Antibody swaps against the copper chaperone CopZ

The antibody Fv described here covers one face of the copper chaperone CopZ from Desulfotruncus: a helix, the strand that follows it, and short stretches of adjoining loop. This surface mixes charged and polar side chains with hydrophobic ones. Every structure here is a computer model, and every binding outcome is a prediction drawn from those models, with nothing measured.

The target sequence, which may be one domain of the protein: MSEYNHMGVPVVKSVLFEVKGMNTPEDRINVMNAIHKYSGVLFIDVNMHEEKVKVDYDPNNITIGDMCRYIESENYIVDVLSDS

The starting design: VH: EVKLHQSGAELVNPGASVKISCKAPGYTSTSYFMEWVKQRPGHGLEWIGEIFPGDGSTNYNEKFKDKATFTADTSSNTAYMQLSSLTSDDSAVYYCAKLTRGYWGQGTTVTVSS VL: DIELTQSPSSMYASLGERVTITCKASQDINNNLNWFQQKPGKSPKTLIYHATTLLDGVPSRFSGSGSGQDYSLIISSLEFEDMGIYYCLQLKNLPFTFGGGTKLELK

Predicted complex (target, then binder):
Amino acid sequence: MSEYNHMGVPVVKSVLFEVKGMNTPEDRINVMNAIHKYSGVLFIDVNMHEEKVKVDYDPNNITIGDMCRYIESENYIVDVLSDS
Amino acid sequence: EVKLHQSGAELVNPGASVKISCKAPGYTSTSYFMEWVKQRPGHGLEWIGEIFPGDGSTNYNEKFKDKATFTADTSSNTAYMQLSSLTSDDSAVYYCAKLTRGYWGQGTTVTVSS
Amino acid sequence: DIELTQSPSSMYASLGERVTITCKASQDINNNLNWFQQKPGKSPKTLIYHATTLLDGVPSRFSGSGSGQDYSLIISSLEFEDMGIYYCLQLKNLPFTFGGGTKLELK
């Protein structure tokens, strides 16, 4: 069971990716779709300008490695900057 | 620019095990997968599998799932591949690589003696 | 598994000639293809990633083209140091797979 924050939302893990190759609005959609098509993703924030993608996820349903593989399959370069 | 350094050549007896190490720069060791590749004359190059050091998850080529085991030590920025129950078919050059970024280790030659 | 078929398996070429090596995938790989060179006794050296992007430090005479299932590596003007074996590698689906290689020899 995931822990909950003070707003009643489950506290799961967060990861920050650097994602290179996002140049157009279609790329934002592609990245969001690549990650969201699998269960376990709770929230995605894409910052195209900084080339960063933050994901809140349930580690019992999806791993950081899974997300990396899914994003890169759409022809982007992915690195993990931090996780919690 | 990214240098992957592998452990030295191994001469081993049939039936033994060997463990090959691959050291990556500190900030890159946990940021993406480490891949393992086998090269043997007549068999080309074969992807053995990969490990994501950050969470320890692995993917194995079905062909090698009973042969290879991946581990990683994030404190030393080192990934490992252990090969078990060695036979002459395991004599090869083994590479670690960050394939999507185009980085290759220098290779580790394993020779299984008779 | 995705199969990669390289052509030709070997070839001779003269210095200064344009060389083209092809790689055909058994299905669409959406430019998830790398090209690398290997010389005897040496580790692989990546030339191109994402089908067309030249890795830093690789001479500009190398280029990549293609999309979908059909990809090419081009050497615009062959140099002596370009002799070796060239491979394609698909990174779209696991297991990752390699082409059979193209041996390039001086004529």
């Amino acid at each position: 069971m995931s822990e909950y924050n003070h707003m009643g939302v489950p506290v799961v893990k967060s990861v920050l990716f650097e994602v290179k190759g996002m140049n157009t609005p279609e790329d934002r959609i592609n990245v969001m779709n690549a990650i969201h098509k699998y269960s376990g993703v709770l929230f995605i924030d894409v910052n195209m300008h900084e080339e960063k993608v933050k994901v809140d996820y349930d580690p019992n349903n999806i791993t950081i490695g899974d997300m990396c593989r899914y994003i890169e399959s759409e022809n982007y370069i992915v690195d993990v900057l931090s996780d919690s | 620019e990214v240098k992957l350094h592998q452990s030295g050549a191994e001469l081993v007896n049939p039936g033994a095990s060997v463990k090959i190490s691959c050291k990556a720069p500190g900030y890159t060791s946990t940021s993406y997968f480490m891949e393992w590749v086998k090269q043997r004359p007549g068999h080309g190059l074969e992807w053995i599998g990969e490990i994501f050091p950050g969470d320890g998850s692995t993917n194995y080529n079905e062909k090698f799932k009973d042969k290879a085991t991946f581990t990683a030590d994030t404190s030393s920025n080192t990934a490992y591949m252990q090969l078990s129950s060695l036979t002459s078919d395991d004599s090869a050059v083994y590479y670690c690589a960050k394939l999507t970024r185009g980085y290759w280790g220098q290779g580790t030659t394993v020779t299984v003696s008779s | 598994d995705i199969e990669l078929t390289q052509s030709p398996s070997s070839m001779y070429a003269s210095l200064g000639e344009r060389v083209t090596i092809t790689c055909k995938a058994s299905q669409d790989i959406n430019n998830n293809l790398n090209w690398f060179q290997q010389k005897p006794g040496k580790s692989p050296k990546t030339l191109i990633y994402h089908a067309t992007t030249l890795l830093d430090g690789v001479p500009s005479r190398f280029s990549g083209s293609g999309s979908g299932q059909d990809y090419s590596l081009i050497i615009s003007s062959l140099e002596f140091e370009d002799m070796g074996i060239y491979y394609c590698l698909q990174l779209k689906n696991l297991p990752f797979t390699f082409g059979g290689g193209t041996k390039l020899e001086l004529k």

Heavy-chain residues carry the prefix H:, light-chain residues carry L:, and target residues have no prefix. Numbering runs sequentially along each chain and follows no antibody scheme. Each trial makes one swap in the reference, the best design so far, and is compared with it.

1. Q: H:Phe52, in CDR-H2, rests against Ile64, Gly65 and Val80. What comes of swapping H:Phe52 to Ile? A: The swap is predicted to diminish binding, and the starting design remains the reference. The variant cannot be placed reliably on the target. Isoleucine is hydrophobic too, but its branched shape probably cannot replace a flat ring lying over a helix glycine.

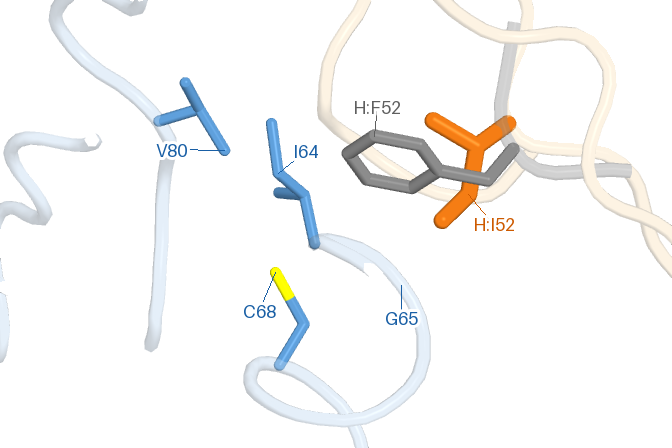
H:Phe52 to Ile, laid onto the earlier design's pose, with the old side chain in gray, the new one in orange, and target residues Ile64, Gly65, Cys68 and Val80 in blue. These views use one predicted model apiece and draw its polar contacts as dashes; the discussion ignores those that don't recur across predictions.

2. Q: H:Arg101, in CDR-H3, lies along Ile77 and forms a salt bridge with Asp79. How does H:Arg101 to Asp fare? A: It is inferior by the score and is dropped. Its position on the target is uncertain, but reversing the charge would replace attraction to Asp79 with repulsion, and the shorter side chain would likely cover less of Ile77.

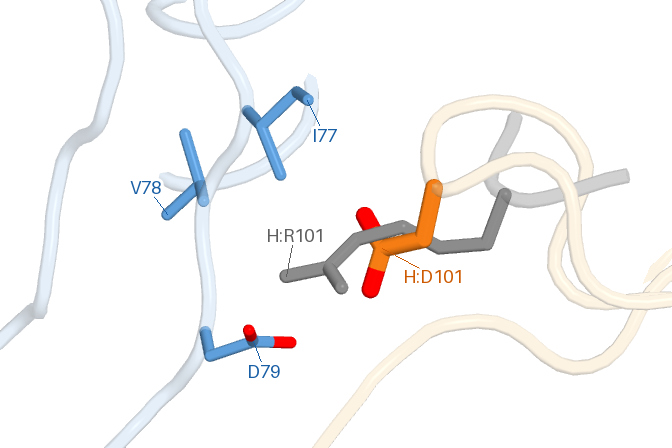
H:Arg101 to Asp, shown with Ile77, Val78 and Asp79.

3. Q: What does H:Phe52 to His do where the phenyl ring meets Ile64, Gly65 and Val80? A: Predicted binding diminishes, so phenylalanine stays. No dependable binding arrangement emerges. Histidine offers a flat ring, but a smaller and more polar one, which presumably suits this nonpolar patch less well.

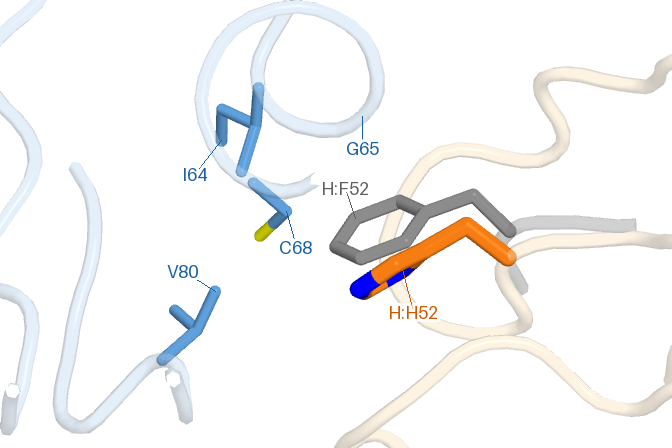
H:Phe52 to His, overlaid on the earlier design's pose beside Ile64, Gly65, Cys68 and Val80.

4. Q: And H:Phe52 to Ser, at the same contact with Ile64, Gly65 and Val80? A: By the score, serine is inferior, and it is not kept. The model fails to settle on a placement. A small hydroxyl side chain would probably leave most of the ring's space empty.

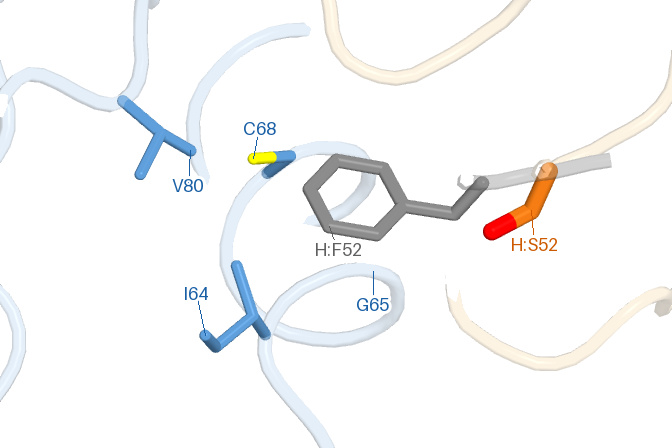
H:Phe52 to Ser, with Ile64, Gly65, Cys68 and Val80 nearby.

5. Q: How does H:Phe52 to Gln compare with the ring that covers Ile64, Gly65 and Val80? A: This swap is expected to diminish binding and is set aside. Again the modeled complex is unreliable. Glutamine has length but is flexible and polar. Together, the replacements at this position suggest a need for a side chain that is broad, flat and hydrophobic at once.

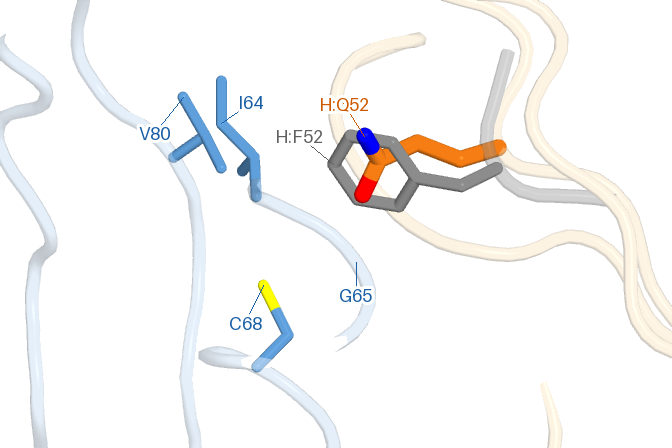
H:Phe52 to Gln, placed on the earlier design's pose with Ile64, Gly65, Cys68 and Val80.

6. Q: L:Asn30, in CDR-L1, only grazes Ser73, Glu74 and Asn75. What is the effect of L:Asn30 to Tyr? A: The variant is inferior by the score, leaving the reference unchanged. It has no trustworthy placement, so contacts cannot explain the result. A large ring may simply fit poorly beside the polar end of the helix.

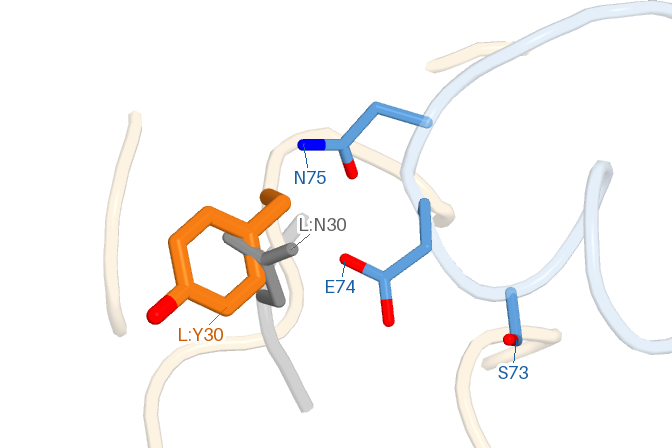
L:Asn30 to Tyr, near Ser73, Glu74 and Asn75.

7. Q: H:Ser57, in CDR-H2, makes only faint contact with Thr63. What follows from H:Ser57 to Tyr? A: Tyrosine is predicted to diminish binding and is not carried forward. How the variant sits on the target is unclear. One possibility is that the ring is too bulky for the space by the start of the helix.

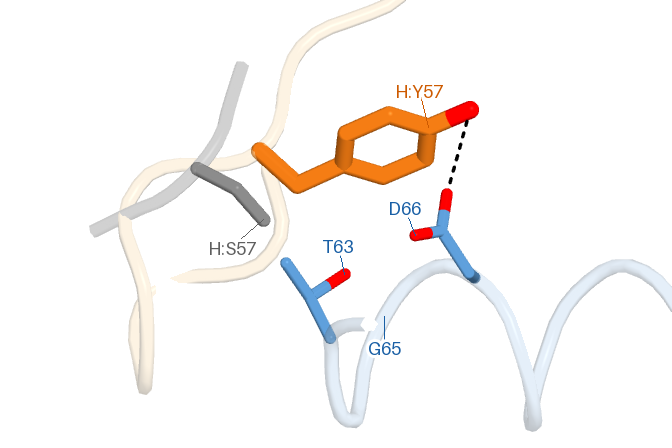
H:Ser57 to Tyr, shown with Thr63, Gly65 and Asp66.

8. Q: L:Lys92, in CDR-L3, hydrogen-bonds to the backbone of Ser73. How does L:Lys92 to Tyr perform? A: The score marks it as inferior, and lysine stays. The swap exchanges a flexible, charged side chain for a stiff aromatic one, but without a credible model of the complex the cause remains open.

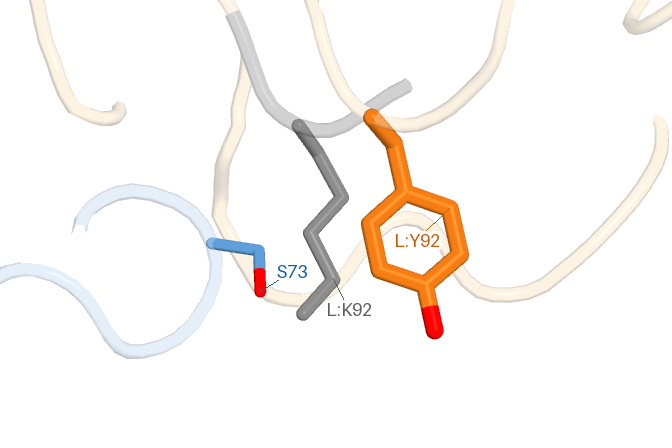
L:Lys92 to Tyr, beside Ser73.

9. Q: What about L:Lys92 to Asn, at the same bond to the Ser73 backbone? A: Predicted binding is about level, so the reference holds. Asparagine has no lasting contact with the target, while L:His50 picks up a hydrogen bond to the Ser73 backbone. H:Tyr32 trades its bonds to Arg69 and Glu72 for one to the Val78 backbone, and H:Ser31 reaches the Val80 backbone by a different hydrogen bond. These gains and losses may roughly cancel.

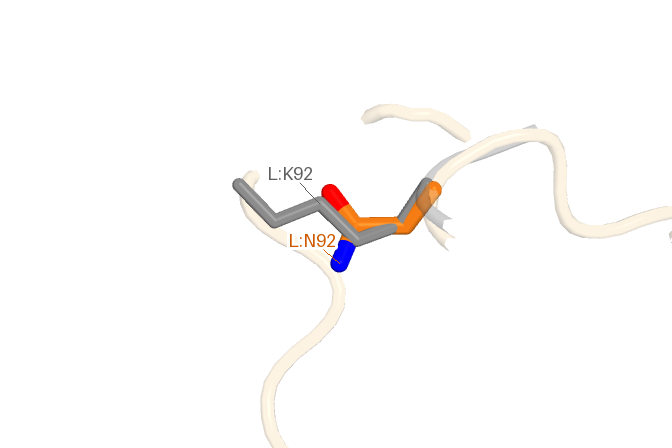
L:Lys92 to Asn, with the old binder laid onto the new pose and no target residue close enough to draw.

10. Q: Where does L:Lys92 to Ser lead, when it replaces the lysine bonded to the Ser73 backbone? A: It is predicted to diminish binding and is discarded. The modeled placement is doubtful. Losing the lysine's bond is unlikely to be the whole reason, since asparagine loses it too at no clear cost, and the contacts do not explain the difference.

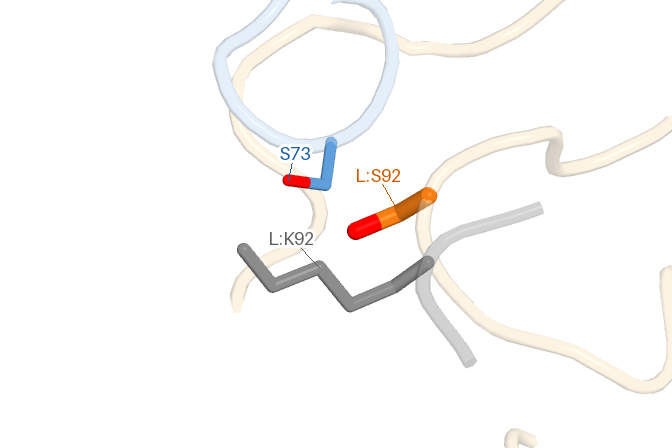
L:Lys92 to Ser, next to Ser73.

11. Q: H:Phe33, in CDR-H1, lies against Gly65 and Arg69. What happens with H:Phe33 to Gly? A: Glycine is inferior by the score, so the ring is retained. The variant finds no convincing position on the target. Removing the side chain probably opens a cavity over the helix and leaves Arg69 without an aromatic neighbor.

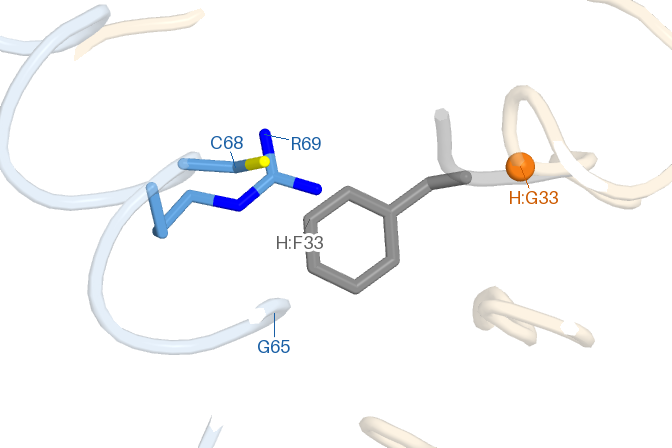
H:Phe33 to Gly, laid onto the earlier design's pose with Gly65, Cys68 and Arg69.

12. Q: H:Ser57 just brushes Thr63. What does H:Ser57 to Thr bring? A: It is predicted to boost binding greatly, and the variant becomes the reference. Threonine hydrogen-bonds to Thr63 and nestles against Gly65. Elsewhere, H:Asp55 gains a bond to the Gly65 backbone, and L:Asn32 leans on Asn75 and bonds to its backbone. H:Ser31 loses its backbone-to-backbone bond with Val80, and H:Tyr32 its bonds to Arg69 and Glu72. The added methyl group likely fills a small gap and helps aim the hydroxyl, though the wider rearrangement may also contribute.

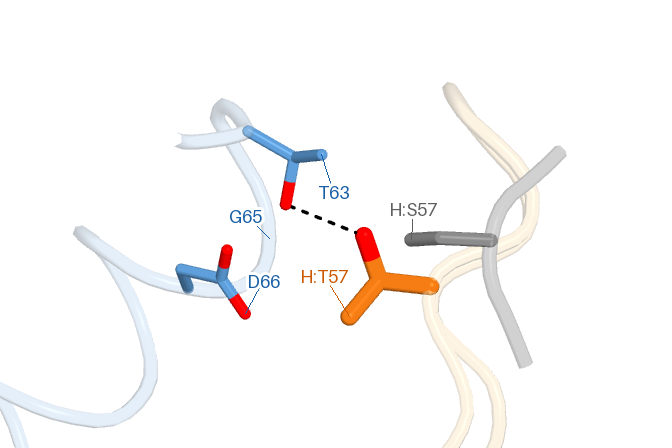
H:Ser57 to Thr, with Thr63, Gly65 and Asp66.

13. Q: H:Thr57 now bonds to Thr63 and sits against Gly65. How does H:Thr57 to His turn out? A: It is far inferior by the score, and threonine stays. Histidine gives up both contacts for a hydrogen bond to Asp66. Also lost are the H:Thr100 bond to Glu72, the L:Asn30 backbone bond to Asn75, and the contact of L:Leu94 with Arg69. As with tyrosine, a ring seems too large here and may shift the whole antibody.

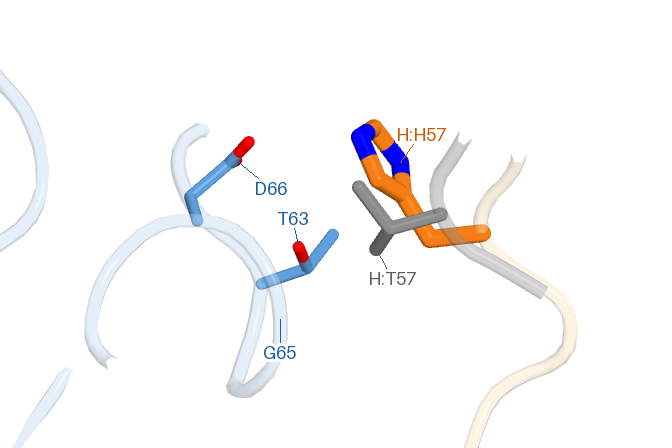
H:Thr57 to His, among Thr63, Gly65 and Asp66.

14. Q: L:His50, in CDR-L2, hydrogen-bonds to Asn75 and presses against both Asn75 and Ile77. What results from L:His50 to Leu? A: The swap is predicted to diminish binding and is not adopted. Leucine keeps the Ile77 contact but no longer engages Asn75, and H:Thr100 loses its bond to Glu72. A polar ring can apparently serve both an amide and a hydrophobic neighbor, whereas leucine serves only the latter.

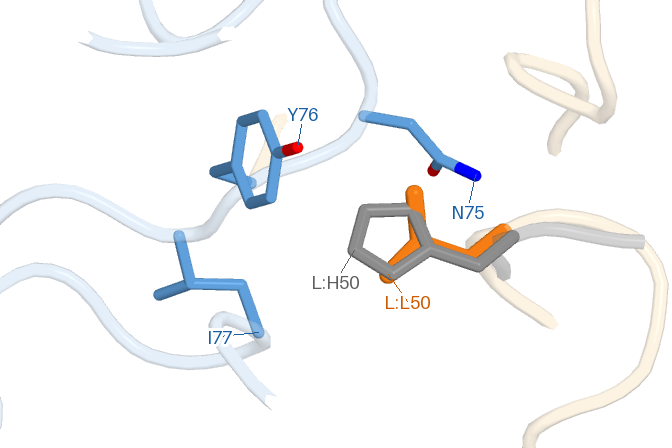
L:His50 to Leu, shown with Asn75, Tyr76 and Ile77.

15. Q: H:Thr100, in CDR-H3, touches Glu72 and hydrogen-bonds to it. What is the outcome of H:Thr100 to Arg? A: Arginine proves inferior by the score, so the reference stands. It stays against Glu72 and forms a salt bridge with it, but also brings its positive charge close to Arg69. H:Tyr32 gains contact and a bond with Glu72, while L:Asn32 loses its hold on Asn75 and L:His50 its bond to that residue. The repulsion and these losses probably outweigh the new bridge.

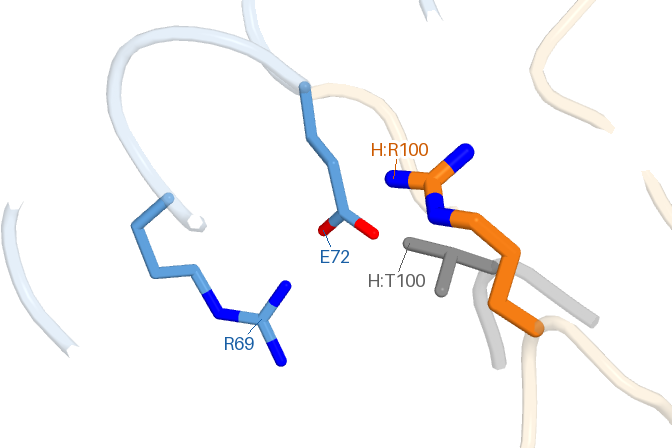
H:Thr100 to Arg, with Arg69 and Glu72.

16. Q: L:Leu91, in CDR-L3, only skims Glu72 and Ser73. What does L:Leu91 to Gly change? A: It is predicted to boost binding and gives a new reference, which also keeps H:Thr57. Glycine has just a marginal contact with Ser73. L:Asn32 moves its hydrogen bond from the backbone of Asn75 to the side chain, while the bonds from H:Thr100 to Glu72 and from L:His50 to Asn75 disappear. These contacts do not explain the gain, though removing bulk may let the light-chain loops settle more comfortably.

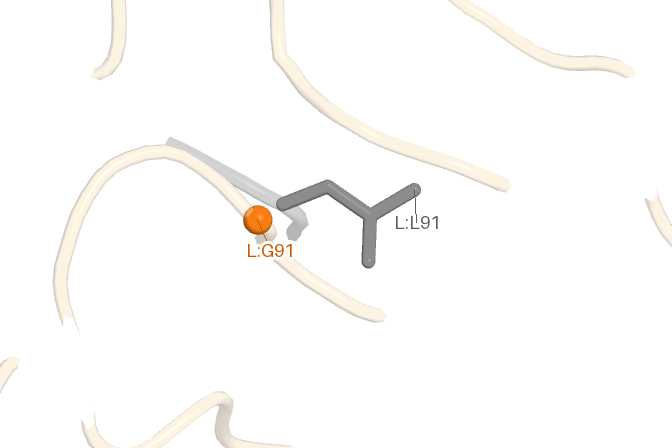
L:Leu91 to Gly, with no target residue near enough to be drawn.

17. Q: H:Gly54, in CDR-H2, has no consistent contact with the target. How does H:Gly54 to Leu fare? A: The variant is superior by the score and takes over as the reference, with H:Thr57 and L:Gly91 retained. Leucine reaches Ile64 and Val80, with no contact changes noted elsewhere. It likely helps by burying more of the hydrophobic patch where helix and strand meet.

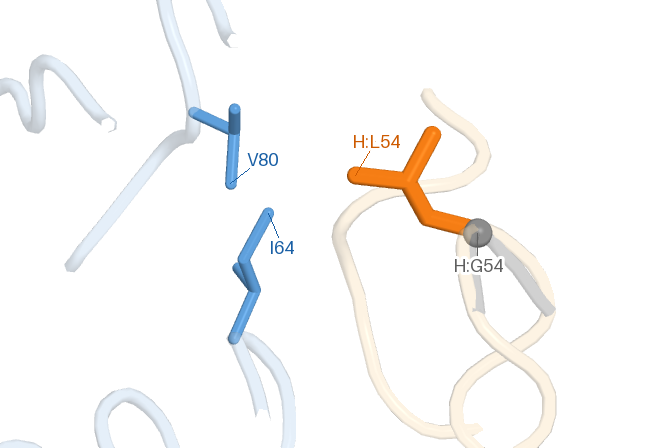
H:Gly54 to Leu, beside Ile64 and Val80.

18. Q: In the current reference, L:Lys92 forms a salt bridge with Glu74. What does L:Lys92 to Asn do in this setting? A: Here it is predicted to diminish binding, and lysine is kept. Asparagine makes only a glancing contact with Ser73, and the bridge is gone. The same swap is neutral in trial 9, where lysine lacks that bridge, which suggests that the charge pair makes the difference.

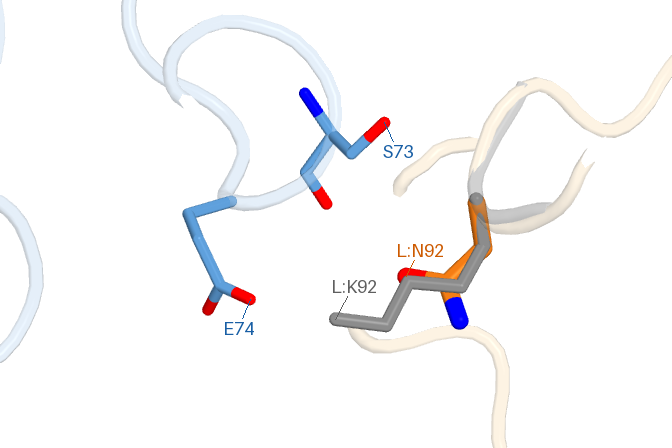
L:Lys92 to Asn, with Ser73 and Glu74.

The best design overall is the one from trial 17, which carries H:Ser57 to Thr, L:Leu91 to Gly and H:Gly54 to Leu. It is far superior to the starting design by the score, and its interface is predicted with confidence.

The final design: VH: EVKLHQSGAELVNPGASVKISCKAPGYTSTSYFMEWVKQRPGHGLEWIGEIFPLDGTTNYNEKFKDKATFTADTSSNTAYMQLSSLTSDDSAVYYCAKLTRGYWGQGTTVTVSS VL: DIELTQSPSSMYASLGERVTITCKASQDINNNLNWFQQKPGKSPKTLIYHATTLLDGVPSRFSGSGSGQDYSLIISSLEFEDMGIYYCLQGKNLPFTFGGGTKLELK

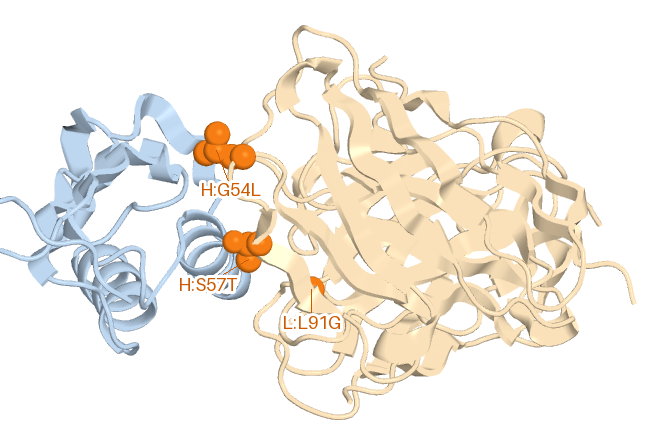
The whole final complex, with the target in pale blue, the binder in pale orange, and side chains that differ from the start as orange spheres.

What, then, does this target want from a binder? The predictions favor hydrophobic cover over Ile64, Gly65, Cys68 and Val80, supplied by phenyl rings at H:33 and H:52 and a leucine at H:54. At the start of the helix they favor a compact threonine at H:57, bonded to Thr63, with H:Asp55 bonding to the nearby backbone.

Around that patch, the models favor matched charges: H:Arg101 with Asp79 and L:Lys92 with Glu74. Arg69 pairs with H:Glu35 and H:Glu50 and is flanked by L:Leu94 and L:Phe96, although no trial tests those residues. Asn75 is met by polar partners, L:Asn32 and L:His50, with the histidine and L:Tyr49 also covering Ile77. Threonine is preferred to arginine at H:100, and glycine to leucine at L:91.

The predictions argue against shrinking either phenyl ring, adding polarity at H:52, placing rings at H:57 or L:30, putting leucine at L:50, or giving up the lysine at L:92. They also disfavor an acid facing Asp79, and a positive charge that reaches Glu72 at the price of approaching Arg69.